# Refining a minibinder against a bacterial DUF1795 domain-containing protein

Target, a bacterial DUF1795 domain-containing protein: MNYHCQEGAVTLPVSDYLDSSVHILKFPSLDATLTLTRDRLAQGQTATEYLTAQITMLQQNMTLHGLTAFTPFHTVEQIAGIEFYCEPEQQGMHLYQYVAAYDLTSSLLVMTYCQIRPFTEADLQHWQTLKLNFARRP

Starting binder: MEEEELEKLRRNLRFIYVQFINLVDLAPFMNDDDDDDDEDEVRELVRRIIEKFLEIIRKPLSQ

Predicted complex (target, then binder):
């Protein structure tokens, strides 16, 4: 069984694995990062329940300013997602971030776009492009 | 039951990890200055971020 990564393919000893990989992209010109994380929802667990548990745990360990409710959306290719916004503060750093989660059946993909300043309209356009243009590969 | 608790810990760590990596990766951009004190402040800030992360992830193992 091959697992395909960015650089190529790894031949796996078995085919039953959970993909919990993390991808981190840094955009120095934007003072921003994009992070992709993967998990599997428990049987019967919704993406909303998953994210609520993560937000609760995060609130126990740092201050979250500006936390919004979840907003459902669909990508251009009609993939259902949910998003929220928050402003984590830790050690005097104040961050601004949008988070989207996509329940893709085989995995939950979480996309986090984070920057060091409040979002301008241009910054929001970057987020909208990321969020709405996510597309599955065949 | 303890397998379920461990799985919950693994899920929580991914979200916490993302937040703390963002703090570490973005810390240099907070003080974009040529002052030597600013470099020491960024280094100290990153150290405190890492120490806080370690404190958080140790809690589930010690309880």
């Amino acid at each position: 069984m091959n697992y395909h990564c960015q650089e190529g393919a790894v031949t796996l000893p078995v085919s039953d694995y959970l993909d919990s990989s993390v991808h981190i992209l840094k955009f120095p010109s934007l003072d921003a990062t994009l992070t992709l994380t993967r998990d599997r929802l428990a049987q019967g667990q919704t993406a909303t329940e998953y994210l609520t548990a993560q937000i609760t745990m995060l609130q126990q360990n740092m201050t979250l300013h500006g936390l919004t409710a979840f907003t459902p959306f669909h990508t251009v290719e009609q993939i259902a997602g949910i998003e929220f916004y928050c402003e984590p503060e830790q050690q005097g750093m104040h961050l601004y971030q949008y988070v989207a989660a996509y329940d893709l059946t085989s995995s939950l993909l979480v996309m986090t776009y984070c920057q060091i300043r409040p979002f301008t309209e241009a910054d929001l356009q970057h987020w909208q492009t990321l969020k709405l243009n996510f597309a599955r590969r065949p | 039951m303890e397998e379920e608790e461990l799985e919950k810990l693994r899920r929580n760590l991914r979200f916490i990890y993302v937040q703390f990596i963002n703090l570490v990766d973005l810390a240099p951009f907070m003080n974009d200055d040529d002052d030597d004190d600013d470099e020491d402040e960024v280094r100290e800030l990153v150290r405190r971020i890492i120490e806080k992360f370690l404190e958080i992830i140790r809690k589930p193992l010690s309880q």

All structures and binding changes here are a computational model's predictions, not experimental observations.

## The first helix and its partner

Trial 1 makes the replacements F20L/I21V in the starting binder's first helix, where F20 rests against target M62 and Q90, and I21 against target I24. The pair is computed to be unfavorable. No reliable bound structure emerges, but the smaller side chains may fill these sites less well.

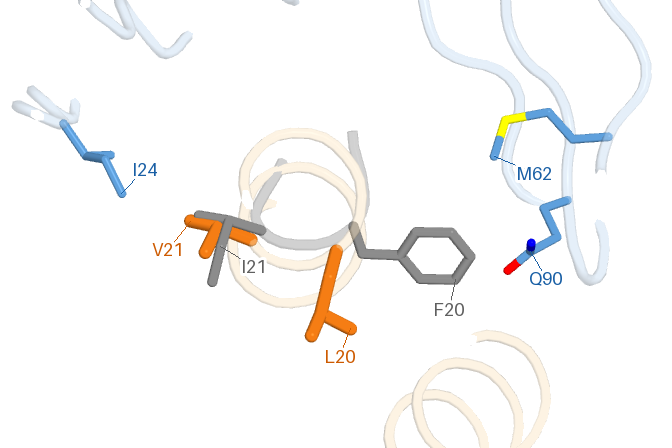
F20L/I21V near target I24, M62 and Q90, with old side chains gray, new ones orange and target residues blue. Here and below, any dashes link polar atoms that lie close in one sampled model; some don't hold up in repeat predictions, and the text doesn't count them.

Trial 2 is E7W/F15H/R48H. E7 has no stable target contact, F15 touches target Q54 and L58, and R48, on the second helix, hydrogen-bonds to target Q91. By the model, this variant is less likely to bind. Its placement is uncertain, though polar histidine may suit the surface around target L58 poorly.

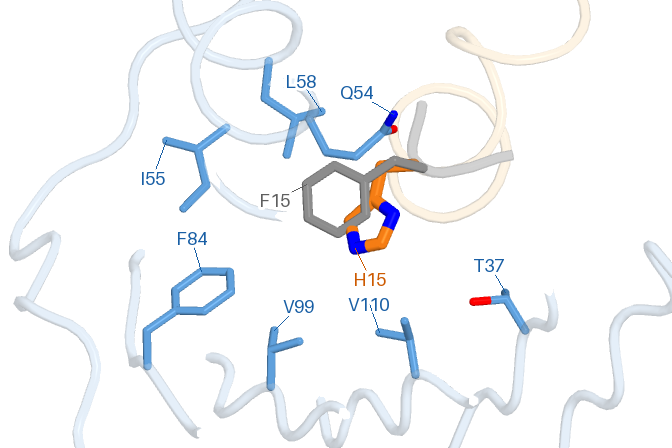
F15H among target Q54, L58, F84, V99 and V110.

Trial 3, I21V/I49K, alters the isoleucines that meet target I24 and Q91, respectively. It is computed to be strongly unfavorable. The model finds no dependable complex; one possible cause is the cost of partly burying a lysine's charge.

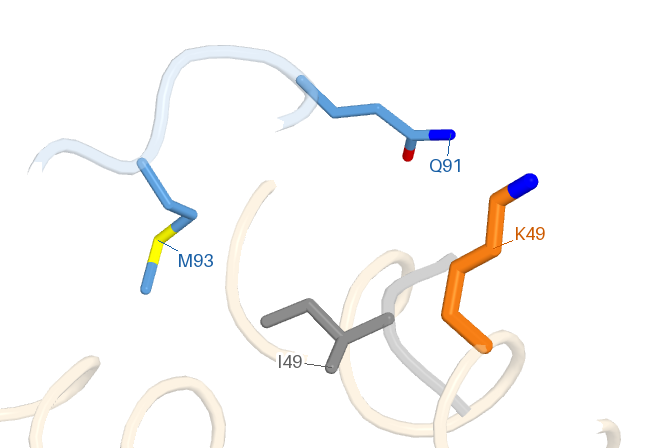
I49K beside target Q91 and M93.

Trial 4 makes R14Y/L26S/F29Y along the first helix. R14 forms a salt bridge with target D39, L26 nestles among target A32, T33, L95, C114, Q115 and I116, and F29 lies against target P28 and D31. Binding is predicted to be less likely. The new contacts are unresolved, but losing either the charge pair or leucine's nonpolar bulk could be responsible.

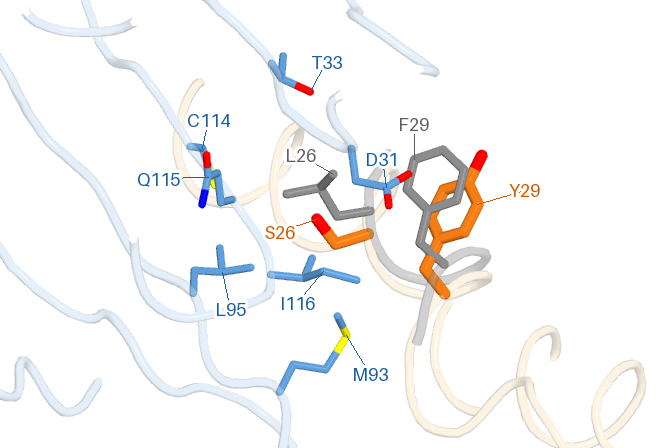
L26S/F29Y with target D31, T33, L95, C114 and I116.

Trial 5, F29Y/I56V, changes the ring beside target P28 and D31 and a second-helix residue touching target N61. The computed effect is neutral, so the starting binder remains the current lead. Both residues keep their partners, and Y29 also reaches target I116. Tyrosine seems tolerated, which shifts suspicion for trial 4 toward R14Y or L26S.

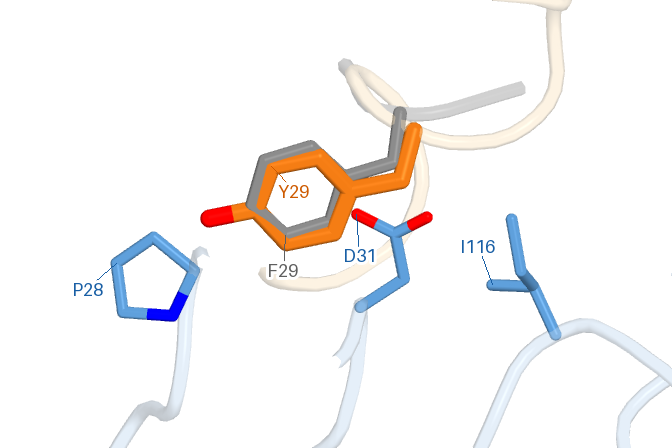
F29Y against target P28, D31 and I116.

Trial 6 is F20Y/L26Q/K52Y. F20 and second-helix K52 both touch target Q90, while L26 occupies the site around target C114. The model finds the variant far less likely to bind and cannot place it reliably. Glutamine may be too polar for the leucine's site, although the other replacements could contribute.

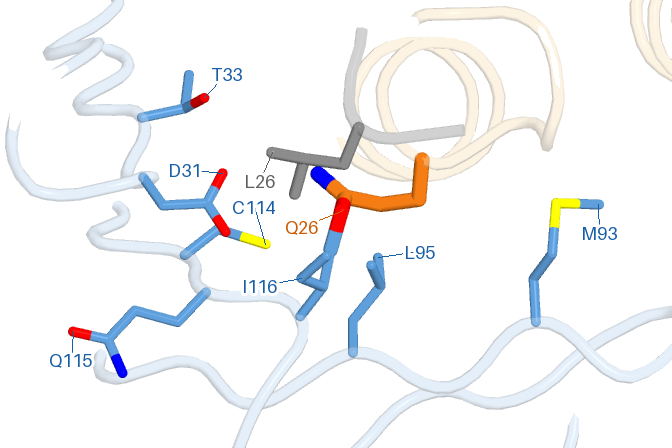
L26Q among target T33, L95, C114 and I116.

## The loops around target P28 and Q91

Trial 7 combines F29Y/D32R. F29 contacts target P28 and D31, whereas D32, in the binder's loop, has no steady partner. The combination is computed to be favorable and becomes the current lead. R32 forms a salt bridge with target D31 and a hydrogen bond to the backbone of target P28, while Y29 adds target I116. Since F29Y brought no gain in trial 5, the likelier cause is the charge reversal beside an acidic target residue.

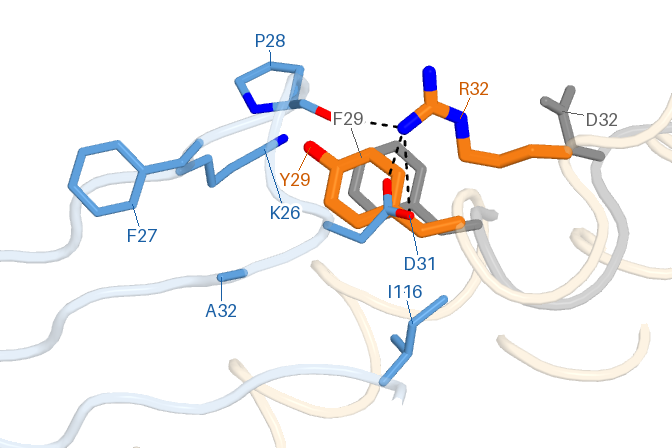
F29Y/D32R near target P28, D31 and I116.

Trial 8 applies M30Q/L45V to this lead. Both old residues touch target M93, and M30 also meets target I116. Predicted binding is about the same, and neither replacement is kept. Q30 hydrogen-bonds to the target backbone at H94 and I116, but binder Q19 and N22 lose hydrogen bonds, perhaps offsetting the gain.

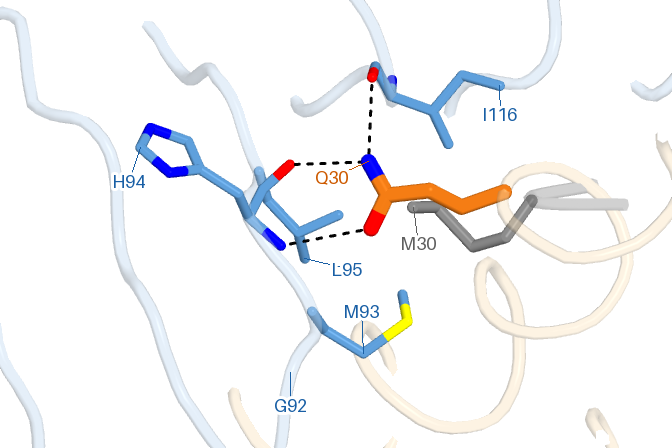
M30Q beside target M93, H94 and I116.

In trial 9, L23I/K52S, the old leucine lies against target Q90, M93 and L95, and the lysine against target Q90. The result is computed to be unfavorable. No trustworthy complex is available, but isoleucine's branching near the backbone may fit poorly, and serine may be too short to keep lysine's contact.

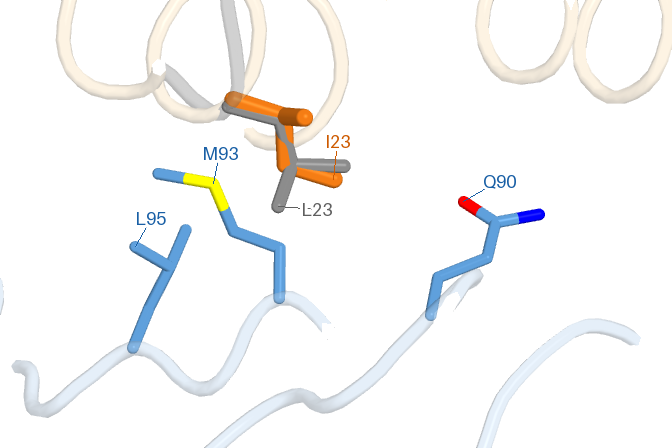
L23I facing target Q90, M93 and L95.

Trial 10, D25E/R48K, changes the binder's partners for target K26 and Q91. By the model, binding is about equally likely, and the current lead stands. E25 gains a salt bridge with target K26, while K48 touches target Q91 without arginine's hydrogen bond. These charge-preserving replacements may simply trade one interaction for another.

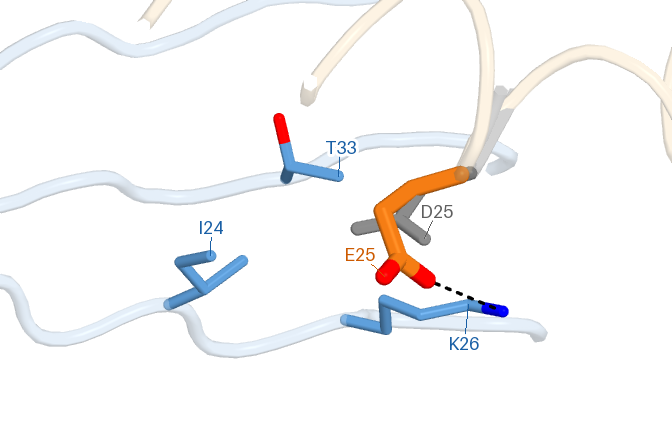
D25E near target I24, K26 and T33.

## The target's helix and strands

Trial 11 is N12E/I49L/K52N, at residues touching target M57, Q91 and Q90, respectively. The model rates binding as less likely. E12 retains its contact, L49 adds target Q90, and N52 hydrogen-bonds to that glutamine, while binder N22 loses target C114. These contacts do not clearly explain the decline.

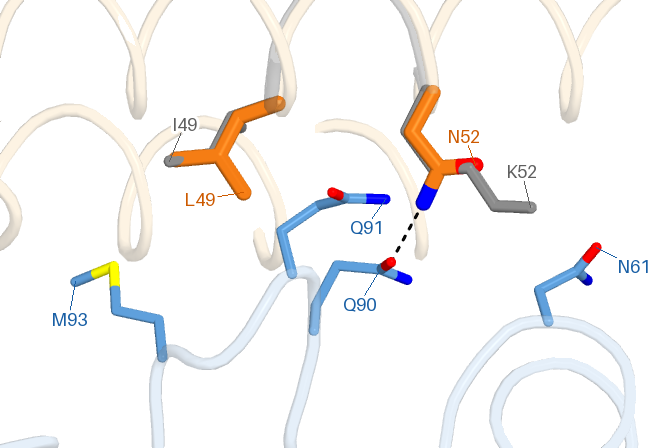
I49L/K52N with target N61, Q90, Q91 and M93.

Trial 12 makes F15I/F20D/L26M. In the current lead, F15 lies along the target helix at Q54, M57 and L58, F20 meets target M62 and Q90, and L26 sits by target C114. The computed effect is strongly unfavorable. With no reliable structure, the cause is uncertain, but removing both aromatic rings and putting a charge beside target M62 could disrupt hydrophobic packing.

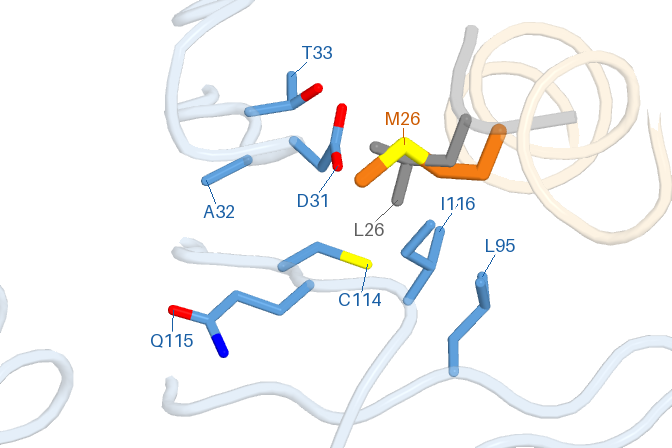
L26M among target A32, T33, L95, C114 and I116.

Trial 13 is R11Q/F20I. R11 forms a salt bridge with target D39 and contacts target R40 and Y50, while F20 touches target M62 and Q90. The variant is less likely to bind, by the model. Q11 adds hydrogen bonds to target Q45 and Q54 but loses the salt bridge, and I20 only grazes target Q90. The new bonds apparently cannot repay the lost charge pairing or ring contact.

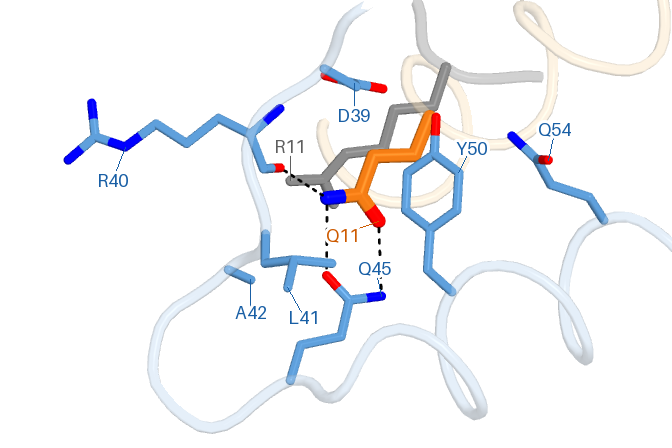
R11Q near target D39, R40, Q45, Y50 and Q54.

Trial 14, D25Q/Y29H, changes the aspartate beside target K26 and the tyrosine against target P28, D31 and I116. Predicted binding is essentially unchanged, and the lead is retained. H29 hydrogen-bonds to target K26 and D31 but leaves target I116, and the backbone of Q25 bonds to target K26. This edge seems to accept several polar arrangements.

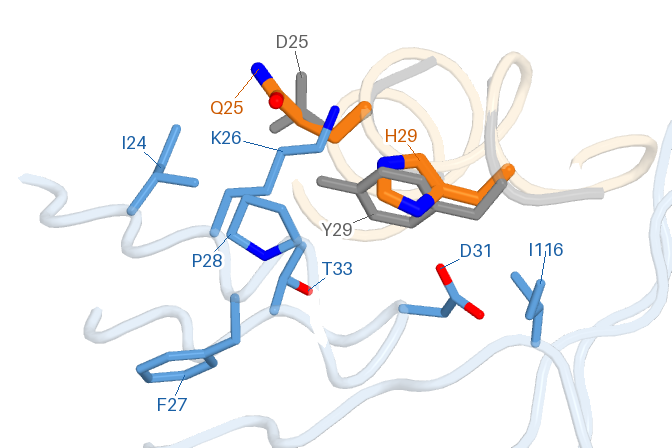
D25Q/Y29H beside target K26, P28, D31 and I116.

Trial 15 introduces F20W/N22H. F20 touches target M62 and Q90, while N22 hydrogen-bonds to target T33 and T35 and meets target C114. The pair is computed to be unfavorable. H22 keeps those bonds and contacts more of the strands, but W20 has no stable partner. Losing the phenylalanine's fit may be the cost, or the larger histidine may disturb its neighbors.

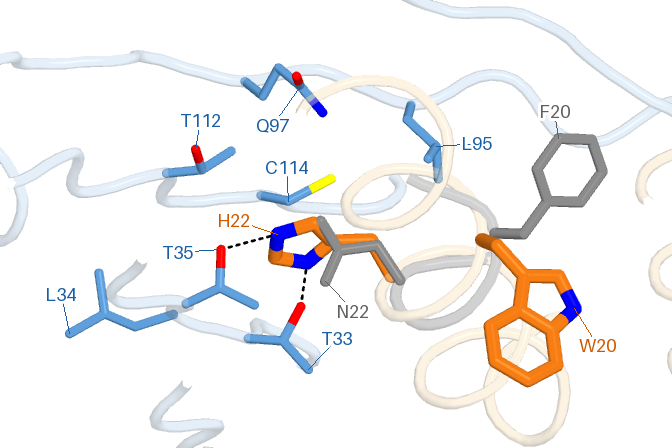
F20W/N22H with target T33, L34, T35, T112 and C114.

Trial 16 is I16V/L23M/P60E. I16 touches target M57, L23 meets target Q90, M93 and L95, and P60, late in the second helix, has no steady contact. By the model, this variant is more likely to bind, and it becomes the current lead. V16 adds target L58, M23 keeps leucine's partners, and E60 touches target M57 and hydrogen-bonds to target N61. Removing proline may also steady the binder's helix, but no replacement can be credited alone.

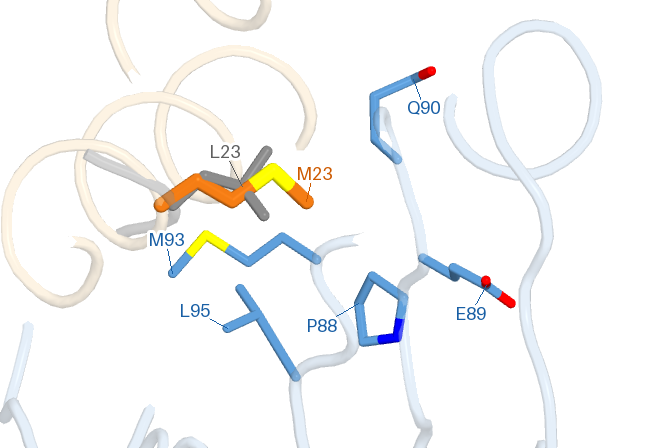
L23M alongside target P88, E89, Q90, M93 and L95.

Trial 17 makes N12K/I49L. N12 now only brushes target A53, Q54 and M57, and I49 scarcely reaches target Q91 and M93. The pair is computed to be favorable and is carried forward. K12 settles against target M57 and L49 against target Q91. Binder F15 gains target V99 and binder M23 gains target P88 and E89, although binder F20 leaves target M62. Closer overall packing is a plausible reason. I49L also appeared in the unfavorable trial 11, so the accompanying residues seem to matter.

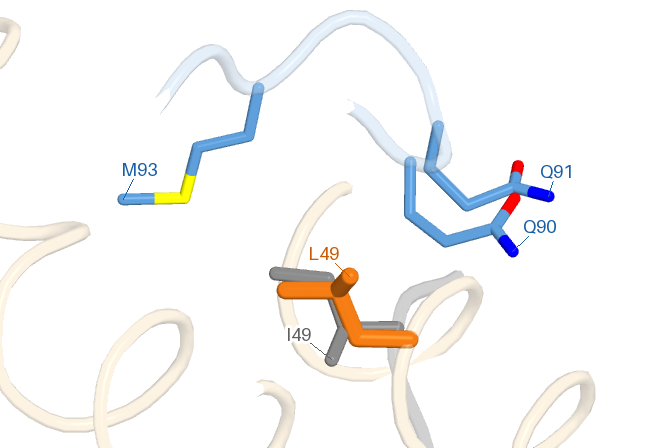
I49L near target Q90, Q91 and M93.

Trial 18 is M30Q/I57V. M30 rests on target M93 and I116, while second-helix I57 has no consistent target contact. The computed effect is neutral, leaving the current lead in place. Q30 merely skims the target, and V57 remains unengaged. Together with trial 8, this suggests that methionine is dispensable at binder position 30.

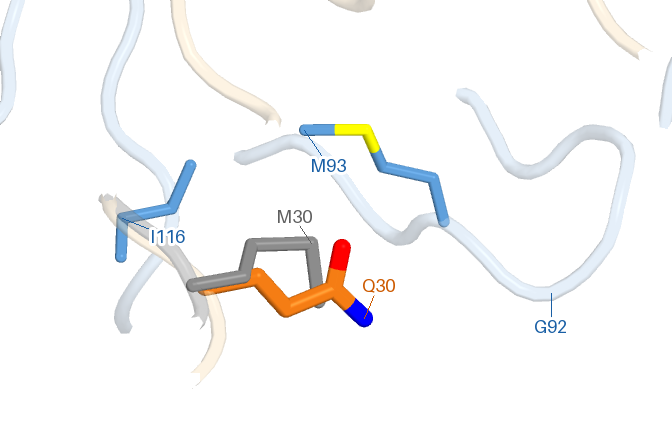
M30Q near target G92, M93 and I116.

## The interface as a whole

The best design comes from trial 17 and carries N12K/I16V/L23M/F29Y/D32R/I49L/P60E. By the model, it is far more likely to bind than the starting binder, and its interface is predicted with confidence.

Final binder: MEEEELEKLRRKLRFVYVQFINMVDLAPYMNRDDDDDDEDEVRELVRRLIEKFLEIIRKELSQ

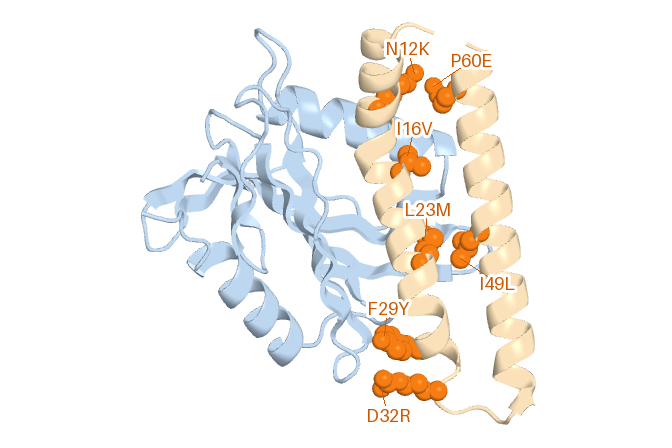
The final complex, with the target pale blue, the binder pale orange and side chains that differ from the start as orange spheres.

The predictions favor a first helix with well-fitted nonpolar side chains: F15 among target Y50, L51, L58, F84, V99 and V110; V16 on target M57 and L58; F20 against target Q90; M23 along target P88 to Q90, M93 and L95; and L26 beside target C114 and I116. Polar binder residues complement these, with Q19 bonding to target Q97, N22 to target T33 and T35, and the positive R14 and R32 pairing with target D39 and D31. On the second helix, the favored design sets R48 and L49 against target Q91 and the long side chain of K52 against target Q90, and has glutamate rather than proline at position 60.

Binder positions 25, 29 and 30 appear tolerant of polar alternatives. The predictions argue against replacing F15, F20, L26 or K52, shortening I21, removing the charge of R11 or R14, or placing lysine at position 49. Each of these cautions is an inference from replacements made in combination.